A binder for this site on glutamyl-tRNA amidotransferase has to cover a helical surface where exposed phenylalanine, methionine and leucine side chains lie among charged ones. Burying the nonpolar groups is generally favorable, but stripping water from their charged neighbors is costly unless the binder offers polar partners in return. The starting design is a helical minibinder of 77 residues.

Target sequence: MTTKSDLEKDIIESMKAKDQLRLNALRFLKNAIQLVEKNDLSELDEDGVQKVVAKQVKDRKESIRMFTEGDRPDLVKKETAELSIIEKYLPPQMTHEDLKAIVEESIATLNASSAQDKGKVIGHVMKQVQGAADGAMVSQIVNQILIN

Starting binder: SRKELVKLLIKVADAYEPERPSKSSEEILENLKRLLEEAGFSPAAIKFFEDQYKANGGGLDPTQVAMLAVQAYEASQ

All structures here are computed, so every effect on binding is a prediction rather than a measurement. Each variant is made from the best design so far, called the template, and compared with it. Mutations always refer to the binder.

## M67F

Binder M67, on helix 4, lies against target F28, D59 and R60. The M67F variant is predicted to engage the target about as strongly as the template, which stays. The ring keeps those neighbors and reaches target Q56, while binder T63 loses its packing with target E79. There seems to be room for an aromatic here, but no reward.

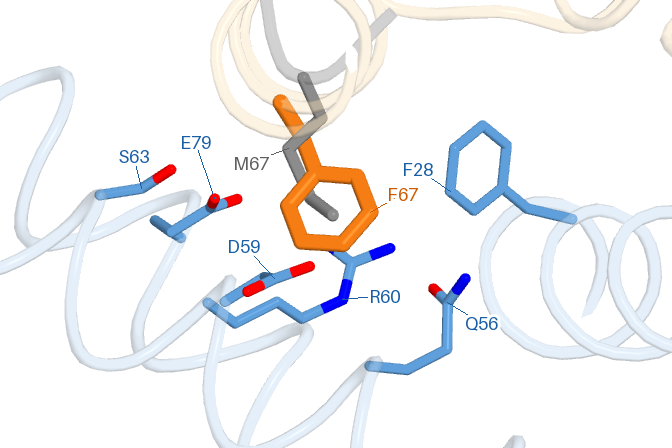
M67F beside target F28, Q56, D59 and R60, with the old side chain gray, the new one orange and target residues blue. Each close-up shows one of several predicted models, with close polar atoms joined by dashes; the text follows the consensus of the predictions, so the two can differ.

## R2Y

On helix 1, binder R2 forms salt bridges with target E62 and E69, touches M66 and sits near the like-charged R65. The predicted outcome for R2Y is a wash, and the template stands. Tyrosine retains only M66. The salt bridges may be worth little because water competes for them and R65 offsets their attraction.

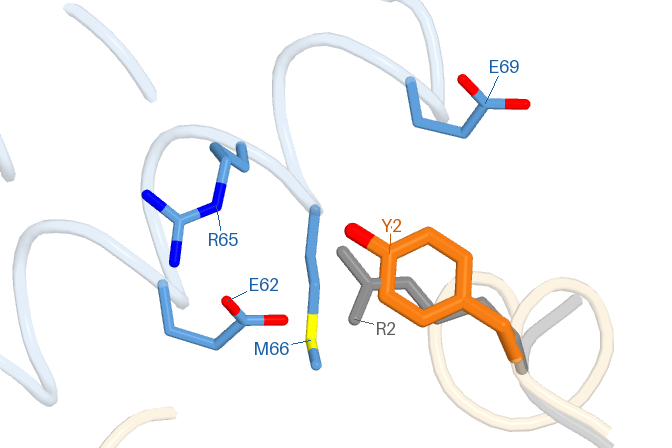
R2Y with target E62, R65, M66 and E69.

## T63R

Binder T63, on helix 4, nestles among target F67, L75, K78 and E79, hydrogen bonding to E79. Set against the template, T63R is a far weaker predicted binder and is dropped. The complex cannot be modelled reliably, so its contacts are uncertain. A long, charged side chain plausibly overfills this partly nonpolar pocket.

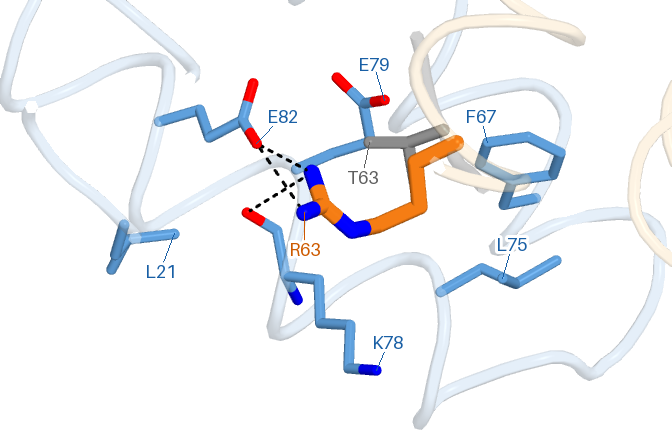
T63R with target F67, L75, K78, E79 and E82.

## T63V

T63V replaces the same threonine's hydroxyl, the partner of target E79, with a methyl group. This variant is predicted to engage the target more strongly and becomes the template. Valine gives up the hydrogen bond but keeps target F67, L75, K78 and E79 around it. Because the shape hardly changes, the likely benefit is hydrophobic burial without the cost of dehydrating a hydroxyl.

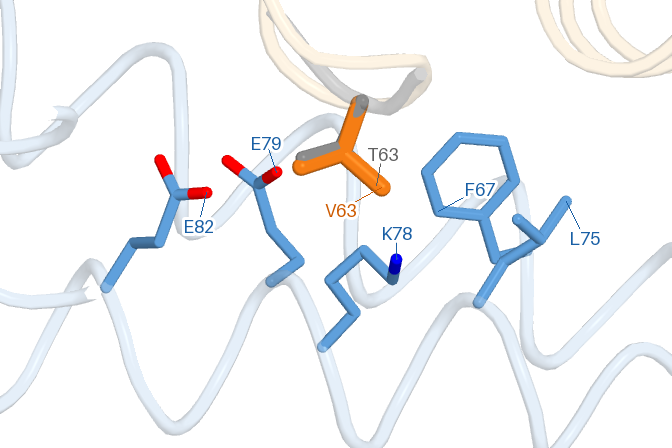
T63V among target F67, L75, K78 and E79.

## Q64M

Binder Q64, next along helix 4, rests on target F28 and hydrogen bonds to E82 and the backbone of N24. For Q64M, the computed outcome is a wash, leaving the template unchanged. Methionine trades the hydrogen bonds for packing against target N24, A25 and F28. Elsewhere, binder F48 reaches target L35, while binder Q71 loses its bond to target D59. Nonpolar contact may roughly repay the polar losses.

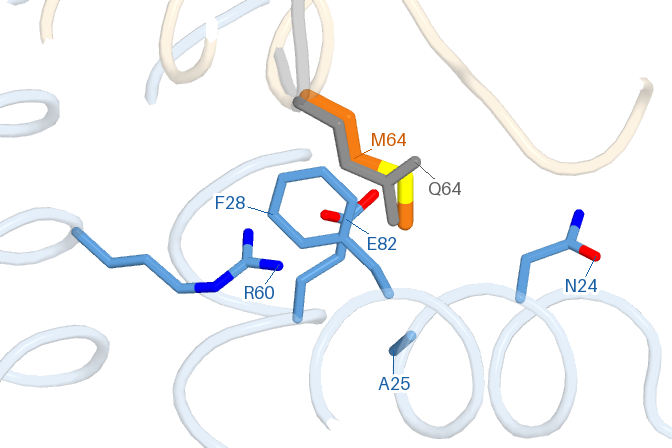
Q64M with target N24, A25, F28 and E82.

## L9M/M67L/E74R

Binder L9, on helix 1, touches target M66 and F67. On helix 4, binder M67 meets target F28, Q56, D59 and R60, and binder E74 pairs with target K55 close to the acidic D59. L9M/M67L/E74R is a stronger predicted binder than the template and replaces it.

M9 extends to target S63, L67 keeps its neighbors except Q56, and R74 only grazes target D59, E62 and M66. Better packing or relief of repulsion from D59 could outweigh the lost salt bridge, but no variant separates these mutations.

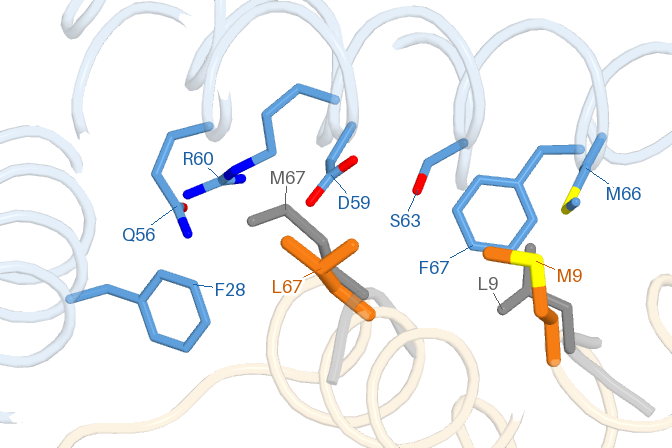
M67L and L9M with target F28, D59, R60, S63, M66 and F67.

## V63Y

Binder V63 occupies the pocket lined by target F67, L75, K78 and E79. V63Y is predicted to engage the target far less strongly than the template and is discarded. Tyrosine gains a hydrogen bond to target E82, but both it and binder A13 lose target L75. As with arginine, size is the likely problem, and a new hydrogen bond need not compensate for poor fit.

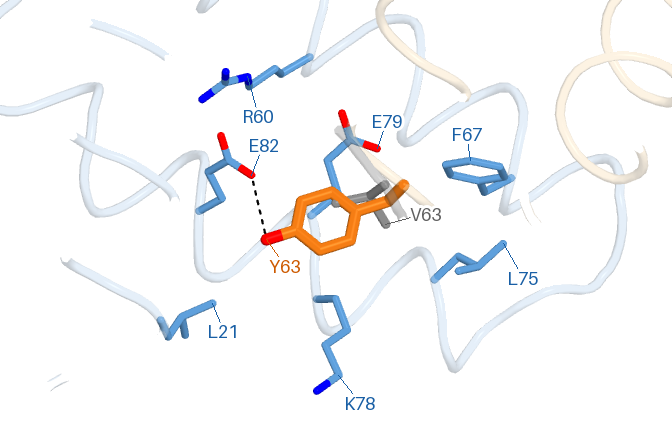
V63Y with target F67, L75, K78, E79 and E82.

## I10E

Binder I10, on helix 1, covers target F67, G70 and R72. Relative to the template, the predicted outcome for I10E is a loss, so isoleucine stays. Glutamate still touches F67 and R72, but leaves G70 and forms no salt bridge with the arginine. A carboxylate beside an aromatic ring probably pays for dehydration with little in return.

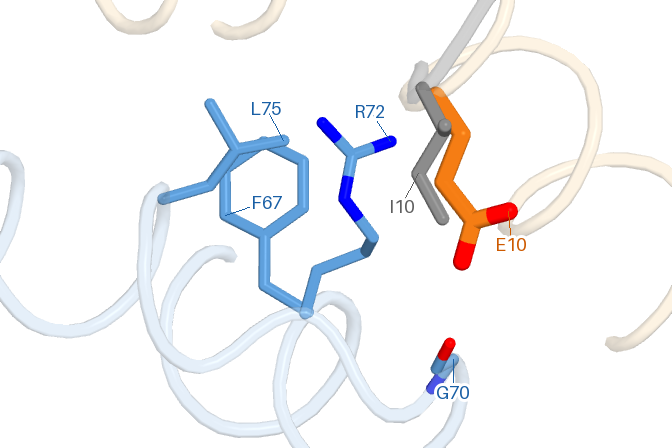
I10E with target F67, G70, R72 and L75.

## R2K/V6Y/D61F

Binder R2 bridges to target E62 and E69, binder V6 touches target M66, and binder D61, in the loop before helix 4, lies near target E82. R2K/V6Y/D61F is a far weaker predicted binder than the template and is rejected. No dependable binding arrangement emerges. Either new ring could crowd the interface, or the loop could need its aspartate, but the cause cannot be assigned.

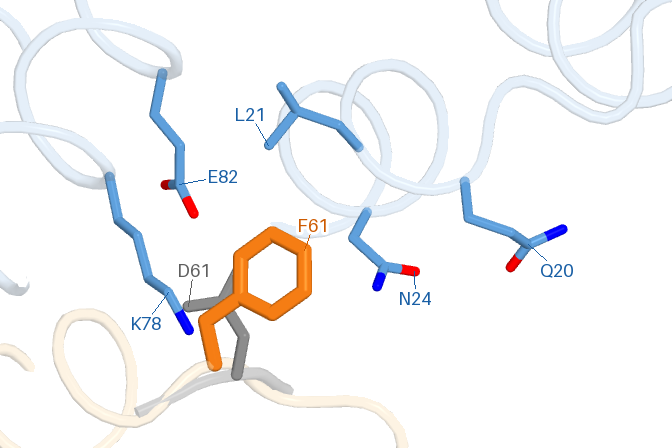
D61F with target Q20, L21, N24, K78 and E82.

## P62E

Binder P62, at the start of helix 4, has no consistent partner on the target. The P62E variant is expected to engage the target about as strongly as the template, so proline remains. Glutamate forms a salt bridge with target K78. At the rim of an interface, such a pair may offer little more than water already does.

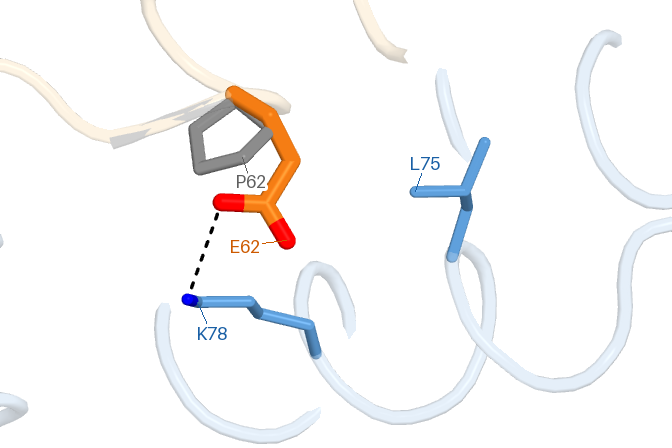
P62E with target L75 and K78.

## R2I/V6S/M9F

Binder R2, V6 and M9 all touch target M66 from helix 1, with R2 also bridging to target E62 and E69, and M9 reaching target S63 and F67. The modelled outcome for R2I/V6S/M9F is a wash, and the template is kept. I2 disengages, F9 retains only M66, and S6 hydrogen bonds to the target backbone at M66 and G70. Gains and losses may cancel, though again the R2 salt bridges look dispensable.

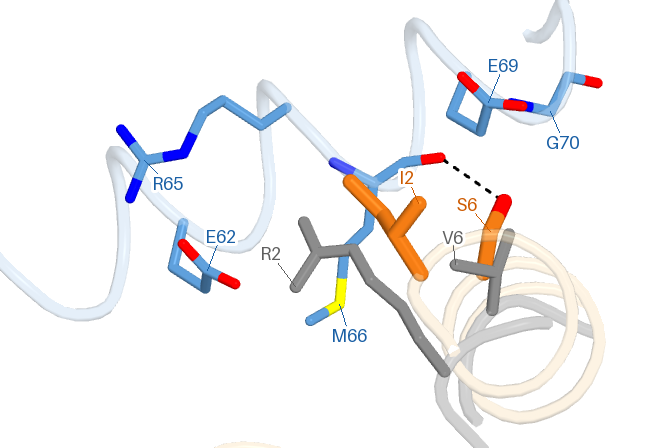
V6S and R2I with target E62, R65, M66, E69 and G70.

## Q71H

Binder Q71, on helix 4, hydrogen bonds to target D59. Q71H is predicted to be an equivalent binder to the template and is not adopted. Histidine makes the same bond, suggesting that either donor serves.

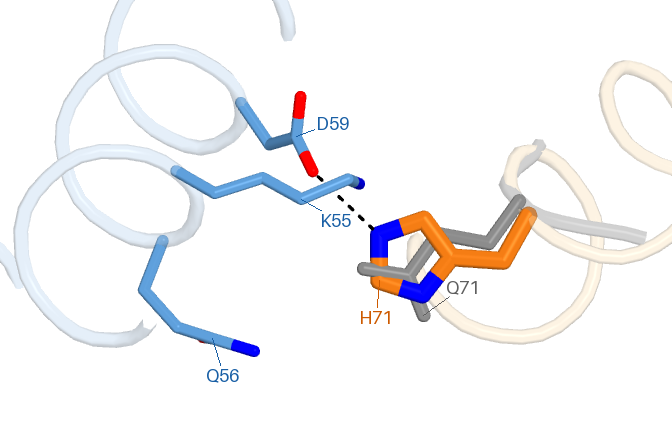
Q71H with target K55, Q56 and D59.

## A13M/Q52M/Q64N

Binder A13 on helix 1 touches target L75, binder Q52 on helix 3 touches target L35, and binder Q64 meets target N24, F28 and E82. A13M/Q52M/Q64N is predicted to engage the target far less strongly, so the template stays.

M13 adds target F67, M52 spreads onto target F28, N31 and A32, and N64 bonds to target R60 and E82 while leaving N24. Binder V63, however, loses target F67. M13 might be competing for that ring, though no mutation is isolated. More contact does not guarantee a better fit.

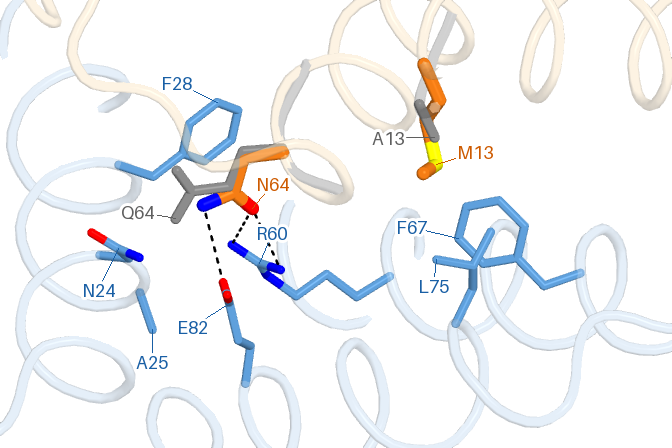
Q64N and A13M with target N24, F28, R60, F67, L75 and E82.

## Q64I

Binder Q64 rests on target F28 while bonding to E82 and the N24 backbone. Against the template, the predicted outcome for Q64I is a wash, and glutamine is retained. Isoleucine touches the same residues without hydrogen bonds, while nearby contacts rearrange, with binder L60 leaving target F28. Together with methionine, this suggests that packing can stand in for polarity here.

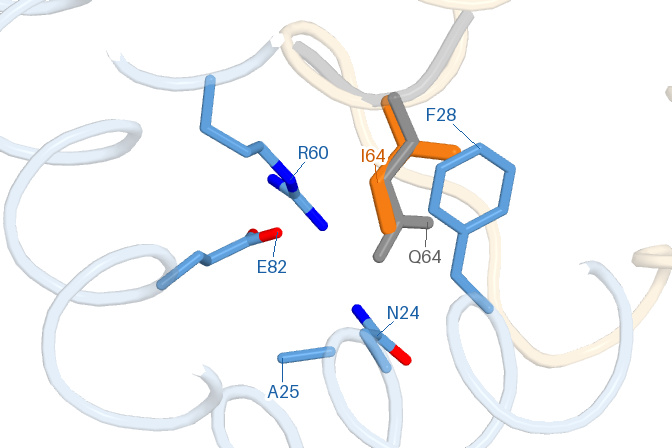
Q64I with target N24, A25, F28 and E82.

## I10R

I10R puts a positive charge where the binder's isoleucine covers target F67, G70 and R72. It is a weaker predicted binder than the template and is set aside. Arginine bonds to the G70 backbone but leaves F67 and approaches the like-charged R72. Since both charges fare worse, the position probably needs nonpolar character.

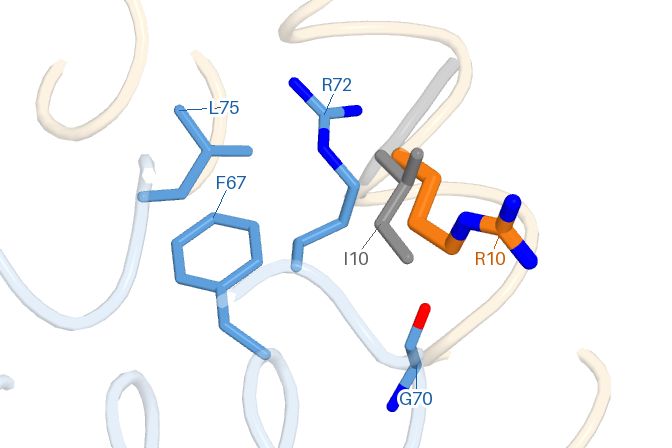
I10R with target F67, G70, R72 and L75.

## D61K/P62N/Q71T

Binder D61 sits near target E82, binder P62 lacks a regular partner, and binder Q71 bonds to target D59. D61K/P62N/Q71T is predicted to engage the target far less strongly than the template and is dropped. The binder shifts position. K61 forms salt bridges with target E79 and E82 but nears target R60, N62 touches target F28, and T71 loses the bond to D59. The new salt bridges may come at the expense of the original packing.

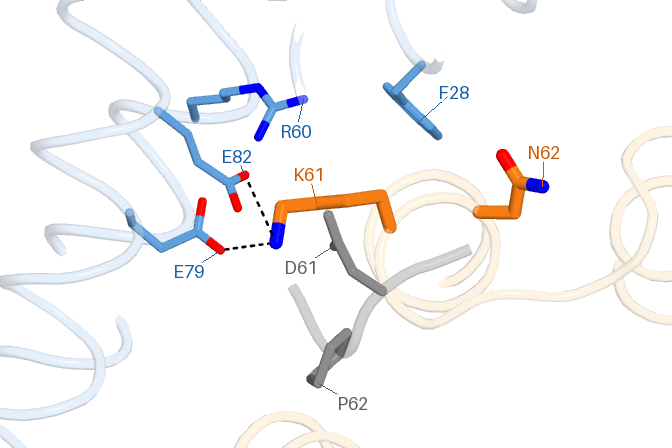
D61K and P62N with target F28, R60, E79 and E82, the old binder overlaid on the new pose.

## V6I/S25D/L68I

Binder V6 touches target M66, binder L68 on helix 4 touches target F28, and binder S25 on helix 2 sits outside the interface. The computed outcome for V6I/S25D/L68I is a wash, leaving the template in place. I6 adds target E69, I68 keeps F28, and D25 finds no partner. The conservative swaps appear to preserve the existing fit.

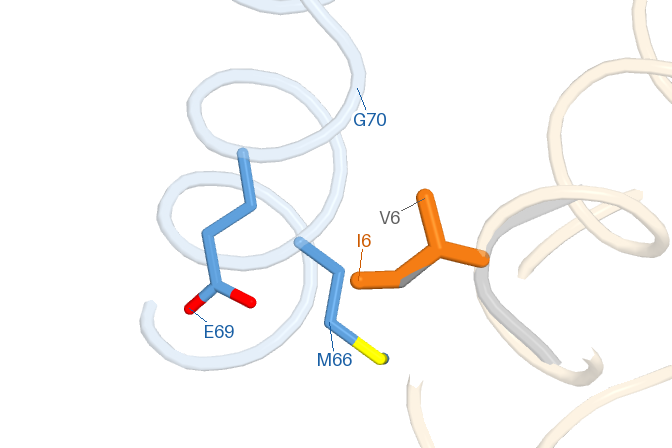
V6I with target M66, E69 and G70.

## D61K

D61K alone reverses the charge of the binder's loop aspartate, which lies near the acidic target E82. Set against the template, it is a far weaker predicted binder and is rejected. Lysine touches target N24 and makes no salt bridge. These contacts do not explain the loss. Aspartate just before a helix often caps it, so D61 may help shape the binder itself, which would fit every variant that replaces it.

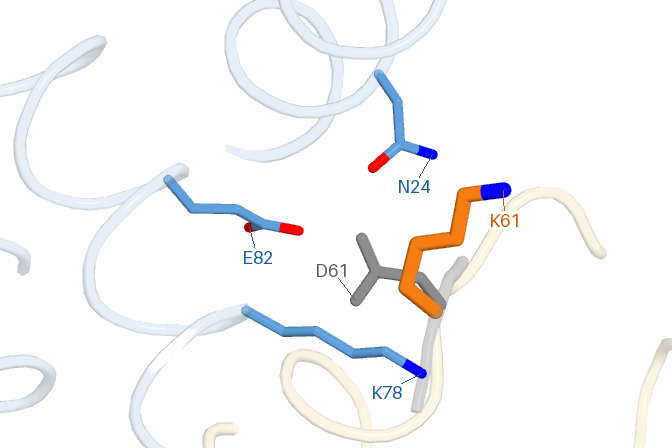
D61K with target N24, K78 and E82.

## L60K/Q64A/A66L

Binder L60, in the loop, touches target F28, binder Q64 meets target N24, F28 and E82, and binder A66 on helix 4 only brushes target F67. L60K/Q64A/A66L is predicted to engage the target far less strongly, and the template holds. K60 disengages, A64 keeps only F28, and L66 presses against F67 while binder V63 loses target F67 and L75. Thinner coverage of F28 and crowding at F67 are both plausible causes.

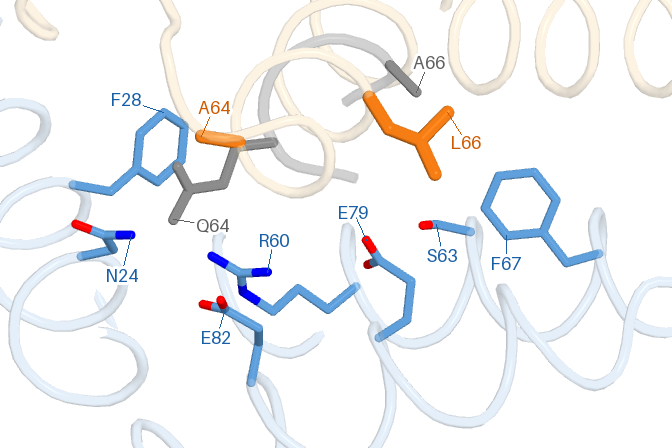
Q64A and A66L with target N24, F28, R60, F67 and E82.

## What the predictions favor

The best design carries L9M/T63V/M67L/E74R. It has a confidently modelled interface and is predicted to bind far more strongly than the starting design.

Final binder: SRKELVKLMIKVADAYEPERPSKSSEEILENLKRLLEEAGFSPAAIKFFEDQYKANGGGLDPVQVALLAVQAYRASQ

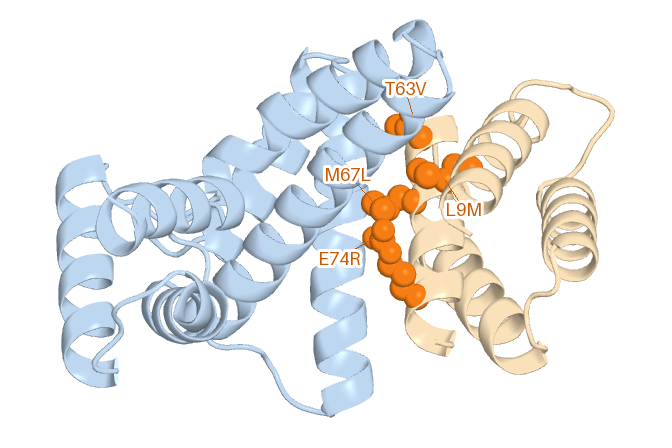
The final complex, with the target pale blue, the binder pale orange and side chains that differ from the start as orange spheres.

The predictions favor closely fitted nonpolar side chains around target F67 and L75. Binder position 63 does best with a small, branched hydrophobe, valine, and position 10 with isoleucine rather than either charge. Binder L5, V6 and M9 cover target M66, while binder L60, Q64, L67 and L68 surround target F28. Position 64 accepts glutamine, methionine or isoleucine, and position 71 accepts either hydrogen-bond donor tested alone against target D59. Binder D14 pairs with target R72 and binder N56 bonds to target N31, though neither is tested.

The predictions argue against bulk at binder position 63 and lysine in place of D61, whose apparent charge conflict is misleading. Enlarging A13 or A66 deserves caution, although both are tested only in combination. Peripheral salt bridges from positions 2 and 62 make little predicted difference, so the priority is to keep V63 and I10 seated against target F67.